The target is a cell surface lipoprotein from Methanosarcina acetivorans.

Target sequence: MIRRSLFYPETLELKNGETLVWKNLNRPKQSFTLVSEEGLFDDQVIAYGKSFSYTFDKAGDYNFKLEEIPDAELIVIVN

Starting nanobody, numbered sequentially along the chain: QVKLEESGGGLVQAGGSLRLSCAASERTLSRYNMAWFRQAPGAEREFVAVIDWDGDVTYYADSVKGRFTISRDNAKVTVYLQMNNLKREDTAVYFCAVTRDGIVLLTLSQFLYWGQGTQVTVSS

This is the structural model for those sequences.
Amino acid sequence: MIRRSLFYPETLELKNGETLVWKNLNRPKQSFTLVSEEGLFDDQVIAYGKSFSYTFDKAGDYNFKLEEIPDAELIVIVN
Amino acid sequence: QVKLEESGGGLVQAGGSLRLSCAASERTLSRYNMAWFRQAPGAEREFVAVIDWDGDVTYYADSVKGRFTISRDNAKVTVYLQMNNLKREDTAVYFCAVTRDGIVLLTLSQFLYWGQGTQVTVSS
């Protein structure tokens, strides 16, 4: 299992209306599937060099993970 | 630890151009993805552009797309930001920063090492 402390942070705080961008700059080149556990969007396959953007418009705590790296979790706190 | 030093900032008239440089102290820069961020007075630091270690993949904030170009010269261990058609809203301190490979959130917390910044001031 590859350690990913640099790939996917643990917790972010955002203000309502802010946009996050996930950019796939992984080496070796591979696709990742971004999952919103609260269903903010359908699963997003992000190929190398591609990105996905999401603008948060409701306060709350939102959880994200990458299917290919189950231990990679992100919590976004929108205030 | 990577030391980053920006240069090329200054005062420029609206519509003008500047080229910023970010030099690294060692050859380790060739293993990092590089980004520029900026911070206007009274504002939070915001993403501008990112380039991968090969120089093949770039991404730009919408506010600068079409006007700014990020590039790198790995032989000189330097990253550049060419800024054309500058506007008053581009006035800010510009910071270079590095991150490693992976799925990278284009946020401050994802970047490992930061330069001290260089001031860009656009007058009308």
């Amino acid at each position: 299992m590859i350690r990913r402390s640099l790939f996917y942070p643990e917790t972010l705080e955002l203000k309502n209306g802010e946009t996050l961008v996930w950019k796939n700059l992984n080496r070796p080149k591979q696709s990742f599937t971004l999952v919103s556990e609260e269903g903010l969007f359908d699963d997003q396959v992000i190929a190398y060099g591609k990105s996905f953007s999401y603008t948060f418009d409701k306060a709350g705590d939102y959880n994200f993970k990458l299917e290919e790296i189950p231990d990679a979790e992100l919590i976004v706190i929108v205030n | 630890q990577v030391k980053l030093e920006e240069s090329g900032g200054g005062l420029v008239q609206a519509g003008g151009s500047l080229r910023l440089s970010c030099a690294a102290s060692e050859r380790t820069l060739s293993r990092y993805n590089m980004a520029w961020f900026r911070q206007a007075p009274g504002a939070e630091r915001e993403f501008v552009a990112v380039i991968d270690w090969d120089g093949d993949v770039t991404y730009y904030a919408d506010s600068v797309k079409g006007r700014f170009t990020i590039s790198r010269d790995n032989a000189k261990v330097t990253v550049y930001l060419q800024m054309n058609n500058l506007k008053r809203e581009d006035t800010a301190v510009y910071f270079c920063a590095v991150t490693r490979d992976g799925i990278v959130l284009l946020t401050l917390s994802q970047f490992l090492y930061w330069g001290q910044g260089t001031q860009v001031t656009v007058s009308s």

All structures and changes in binding described here are predictions, not measurements.

The first design, V57G/L105I, is predicted to be very damaging relative to the starting nanobody. Originally, Val57 in CDR2 rests against target Tyr48 and Gly49, while Leu105 in CDR3 sits among target Pro9, Leu20, Trp22 and Leu74. Glycine removes one hydrophobic side chain and isoleucine reshapes the other. The mutant cannot be placed reliably on the target, and the two effects cannot be separated.

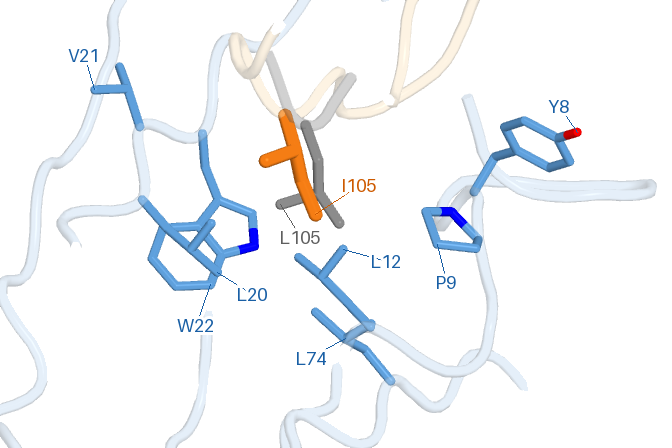
L105I near target Pro9, Leu20, Trp22 and Leu74, with the old side chain gray, the new one orange and target residues blue. These views use one predicted model apiece and draw its polar contacts as dashes; the description keeps to bonds found in a majority of the models.

D101E, in CDR3, is computed to be unfavorable. Asp101 lies against target Asn26 and Arg27, whereas glutamate only grazes target Ser5 and Leu25. New contacts elsewhere, including a salt bridge from binder Asp54 to target Lys29, do not compensate. Since the charge is unchanged, the extra length probably fits this loop poorly.

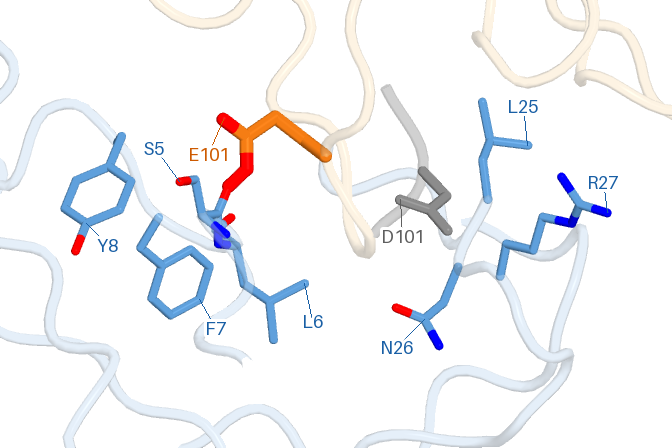
D101E with target Ser5, Leu25, Asn26 and Arg27.

With L105V, the modelled interaction gets much weaker, and no dependable binding arrangement emerges. Valine is shorter than leucine and, like isoleucine, branches next to the backbone. The hydrophobic patch around target Leu20, Trp22 and Leu74 seems to need leucine's reach and shape.

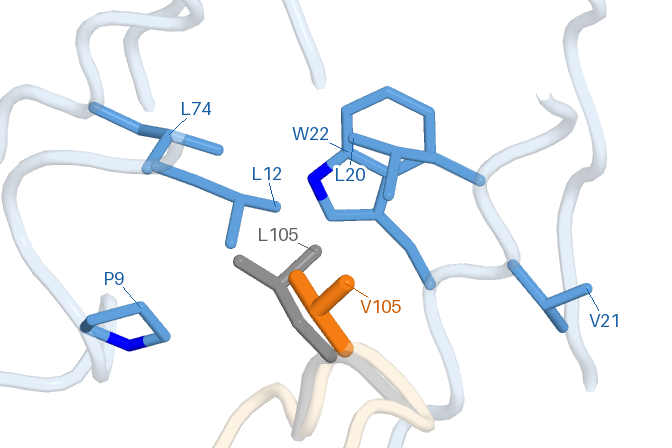
L105V among target Pro9, Leu20, Trp22 and Leu74.

The CDR3 combination G102N/I103D/S109K is predicted to be damaging. Asn102 touches target Asn26 but lacks glycine's backbone hydrogen bonds to target Leu25 and Asn26. Asp103 gives up isoleucine's packing against target Trp22, Asn24, Phe32 and Leu66, a largely nonpolar site likely to disfavor a charge. Lys109 improves on serine's faint contact with target Leu12 and hydrogen-bonds to the backbone of target Thr11, but the losses apparently dominate.

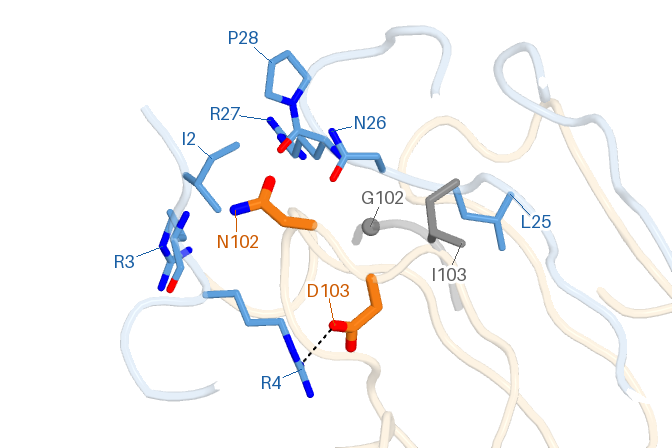
G102N/I103D beside target Leu25, Asn26 and Arg27.

R31D/N33H/W53Y is computed to be favorable and replaces the starting nanobody as the current lead. In CDR1, Asp31 makes a backbone hydrogen bond to target Arg27, where arginine had no stable contact. His33 keeps asparagine's packing against target Leu25 and adds a hydrogen bond to its backbone. In CDR2, Tyr53 retains tryptophan's contact with target Arg27 and also reaches target Lys29. Trading positive for negative charge plausibly suits this basic loop, though no single mutation can be credited.

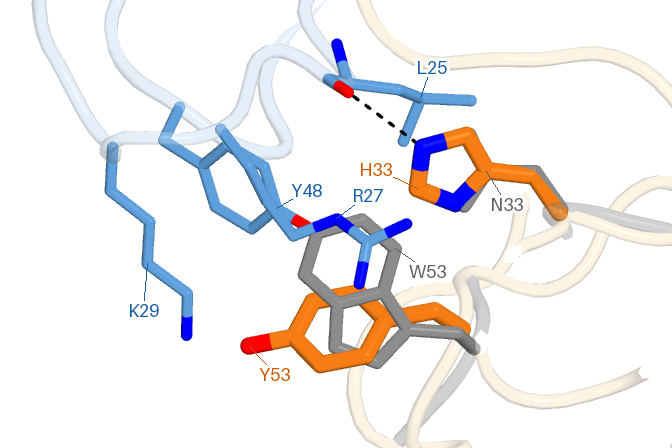
N33H/W53Y with target Leu25, Arg27 and Lys29.

V57P/T99N/L106Y makes the modelled interaction far weaker, leaving the binder's placement uncertain. In the current lead, Val57 meets target Tyr48 and Gly49, CDR3 Thr99 has no persistent contact, and CDR3 Leu106 pairs its backbone with target Val21. Proline may distort CDR2, or tyrosine may crowd the paired strand, but the cause is unresolved.

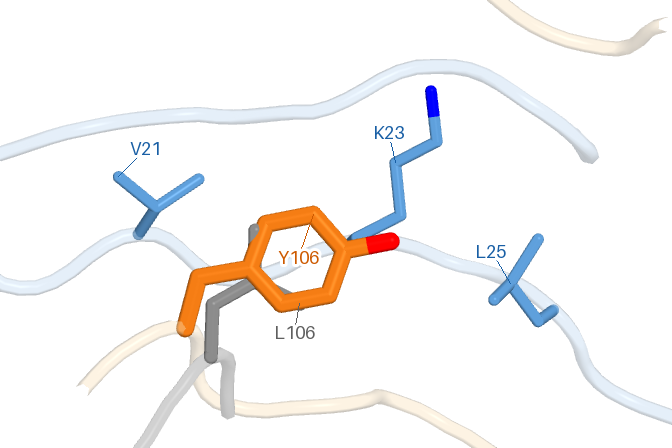
L106Y near target Val21, Lys23 and Leu25.

R100G, in CDR3, is predicted to be advantageous and joins the current lead. Neither residue holds a lasting contact with the target, so contacts do not explain the gain. Glycine may let the loop adopt its bound shape more easily.

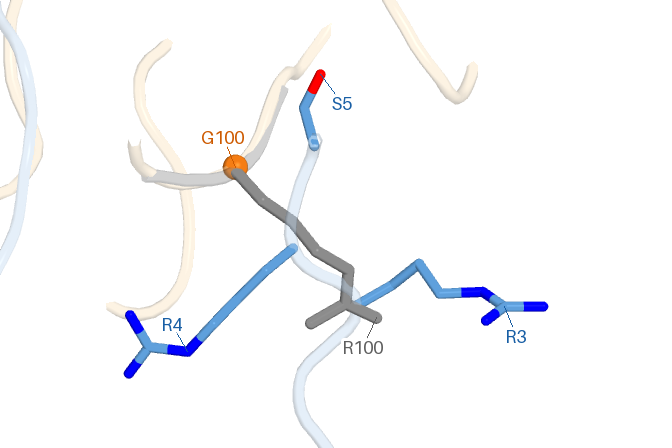
R100G with target Arg3, Arg4 and Ser5.

I103F is computed to be strongly unfavorable. Binder Ile103 now nestles among target Phe7, Trp22, Asn24, Phe32 and Leu66. Phenylalanine keeps these neighbors and adds target Lys23 and Ile46. Touching more residues need not mean fitting better, and the ring may be too bulky for this pocket.

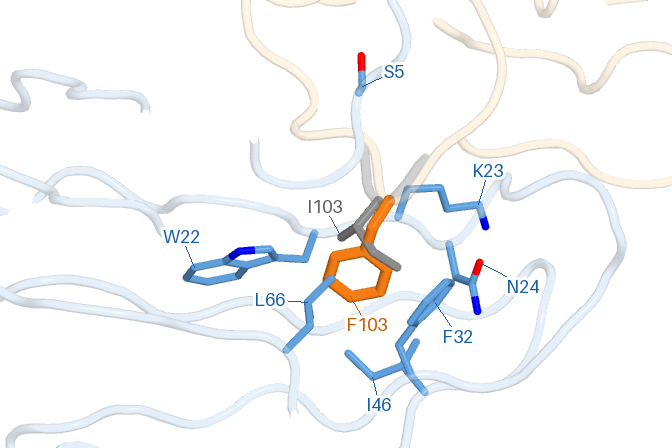
I103F among target Trp22, Asn24, Phe32, Ile46 and Leu66.

With G100D, the modelled interaction weakens sharply. Where glycine had no regular partner, aspartate gains a salt bridge and a backbone hydrogen bond to target Arg3, and binder Asp54 and Asp56 pair with target Lys29. However, binder Asp101 loses its packing against target Asn26 and Arg27, and binder Tyr53 leaves target Lys29. The new charge pairs may come at the cost of a better loop conformation that glycine allows.

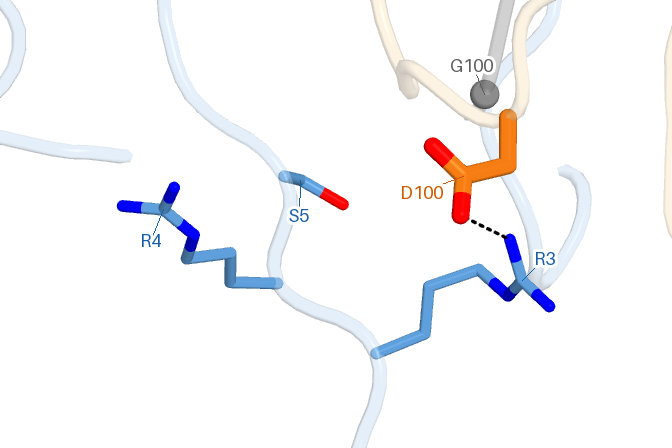
G100D with target Arg3, Arg4 and Ser5.

D101M is predicted to be highly damaging. In the current lead, Asp101 contacts target Asn26 and forms a salt bridge with target Arg27. Methionine merely rests against that arginine, which also loses its hydrogen bond with binder Asp31. Together with D101E, this suggests that both negative charge and short length matter.

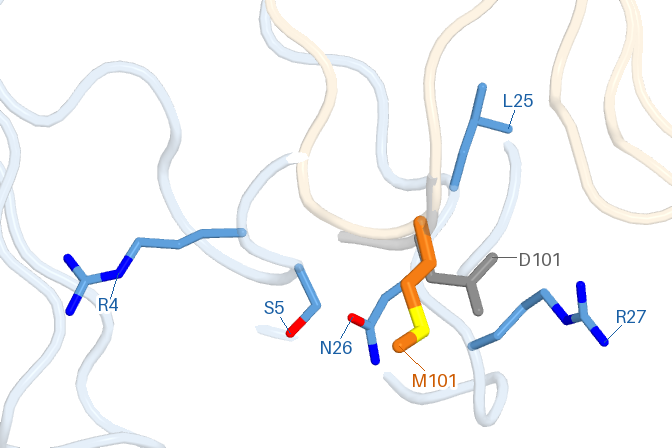
D101M beside target Leu25, Asn26 and Arg27.

T99V is computed to be unfavorable. Binder Thr99 has no consistent target contact, and the similarly sized valine only brushes target Leu25. Despite some gains elsewhere, binder Ser30 loses its backbone hydrogen bond to target Arg27 and binder Asp101 leaves target Asn26. The threonine hydroxyl may help organize the binder's loops.

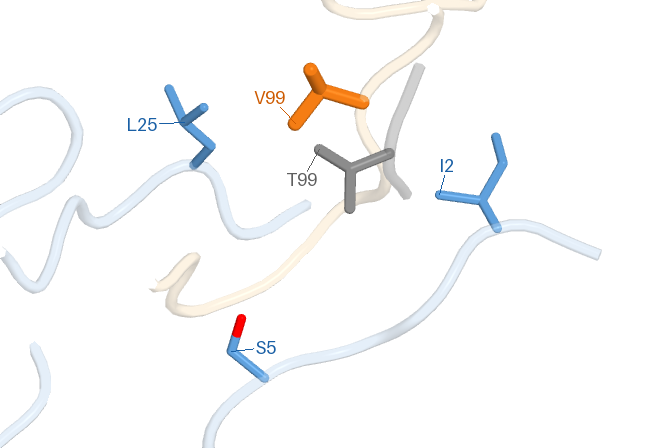
T99V near target Ile2, Ser5 and Leu25.

The modelled interaction gets weaker with V104F in CDR3. Both residues pair their backbone with target Lys23 and lean on target Leu25, so the local contacts offer no explanation. Binder Ile103 picks up target Ile46 while binder Tyr53 loses target Lys29, hinting that the ring shifts the wider fit.

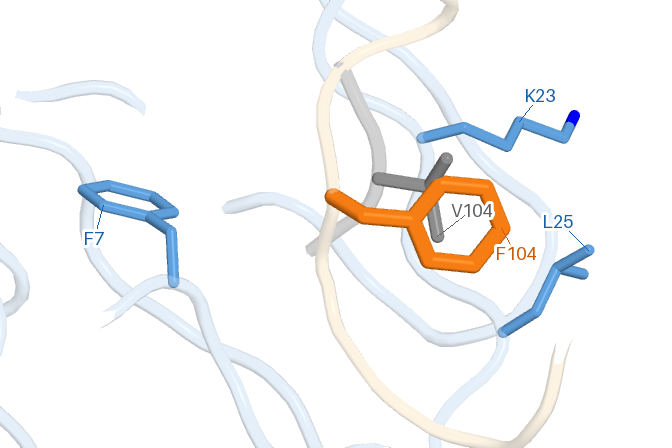
V104F with target Phe7, Lys23 and Leu25.

Y32V/D101M is predicted to be severely damaging, and yields no trustworthy complex. Tyr32 in CDR1 only skims target Ile2, Arg3 and Arg27, while replacing binder Asp101 again removes the charge that pairs with target Arg27. Because D101M alone is already very unfavorable, this design says little about Y32V.

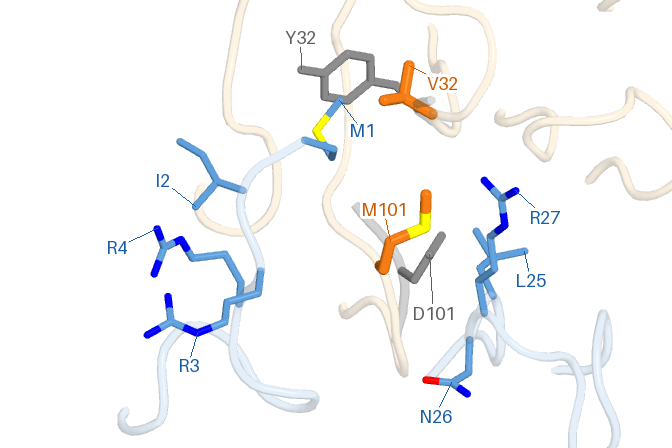
Y32V/D101M near target Ile2, Arg3, Asn26 and Arg27.

D52P/V104T/L112F is computed to be unfavorable. In CDR2, Pro52 exchanges aspartate's hydrogen bond to target Tyr48 for contact with target Leu25, and binder Val57 also leaves that tyrosine. In CDR3, Thr104 preserves valine's contacts but brings a hydroxyl near nonpolar target Leu25, while Phe112 reaches target Arg4 from a previously unengaged position. Losing hold of target Tyr48 is one plausible cause, though no mutation is isolated.

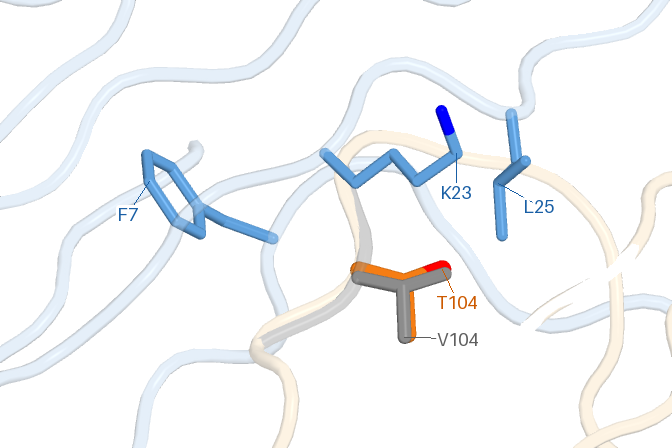
V104T with target Phe7, Lys23 and Leu25.

With S30A/Q110N, the modelled interaction gets stronger, and both mutations enter the current lead. Ala30 in CDR1 gives up serine's backbone hydrogen bond to target Arg27. In CDR3, Gln110 bonds to target Glu10, whereas the shorter asparagine bonds to the backbone of target Tyr8. Binder Ile103 gains backbone pairing with target Leu6, and binder Ser109 and Leu112 settle against target Pro9 and Tyr8, respectively. Closer seating of CDR3 may explain the benefit, which belongs to the pair.

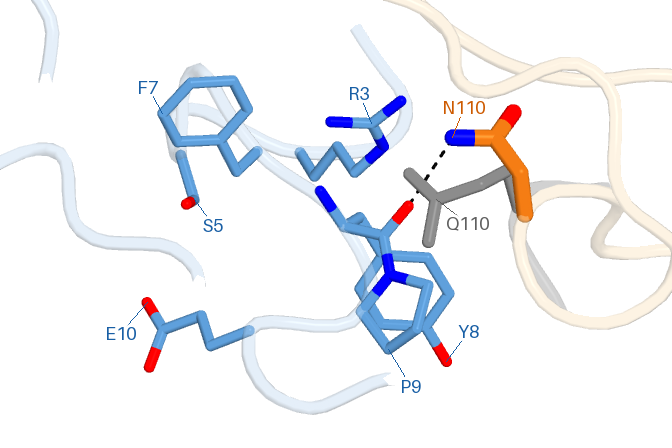
Q110N beside target Tyr8, Pro9 and Glu10.

L106F is predicted to be damaging and is not kept. Phenylalanine touches target Val21 and Lys23 but loses leucine's backbone pairing with that valine, and binder Leu112 parts from target Tyr8. The larger side chain probably pushes CDR3 away from the target strand.

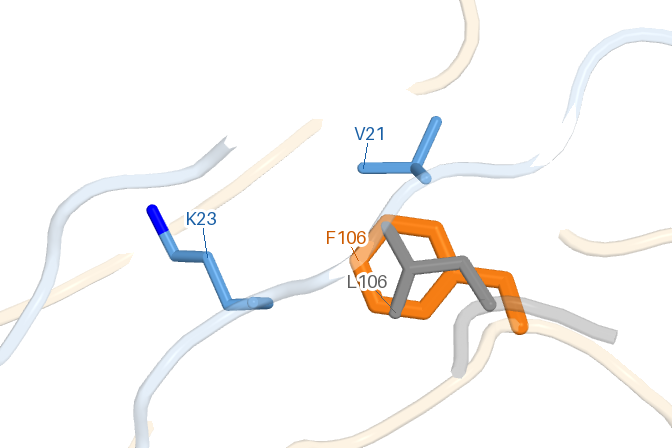
L106F with target Val21 and Lys23.

The best design overall carries S30A/R31D/N33H/W53Y/R100G/Q110N and is computed to be far more favorable than the starting nanobody.

Final sequence: QVKLEESGGGLVQAGGSLRLSCAASERTLADYHMAWFRQAPGAEREFVAVIDYDGDVTYYADSVKGRFTISRDNAKVTVYLQMNNLKREDTAVYFCAVTGDGIVLLTLSNFLYWGQGTQVTVSS

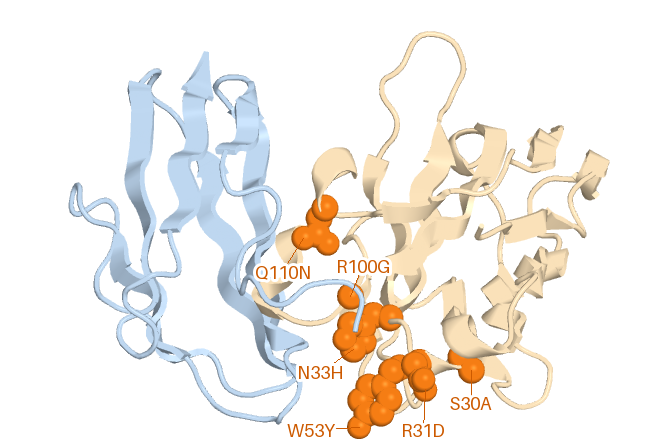
The final complex, with the target pale blue, the binder pale orange and side chains that differ from the start as orange spheres.

The predictions favor a binder whose CDR3 pairs its backbone with the target strand and loop from Val21 to Asn26, through binder Gly102, Val104 and Leu106. Between these, aliphatic side chains of the appropriate shape carry the packing: Ile103 against target Phe7, Trp22, Phe32 and Leu66, and Leu105 against target Leu20, Trp22 and Leu74. Just before this stretch, the binder does best with Thr99, Gly100 and a short, acidic Asp101 facing target Arg27.

Around that core, binder Asp31, His33 and Tyr53 are favored as a group along target Leu25 to Lys29, as is the binder pair Ala30 and Asn110. The best design also retains Asp52 and Val57 at target Tyr48, Tyr59 against target Val21 and Lys23, and a salt bridge from framework Glu44 to target Lys15.

The predictions argue against aromatic rings at binder positions 103, 104 and 106, a shorter side chain at 105, aspartate at 100, and a longer or nonpolar residue at 101. They also discourage adding peripheral salt bridges at the expense of the central CDR3 contacts.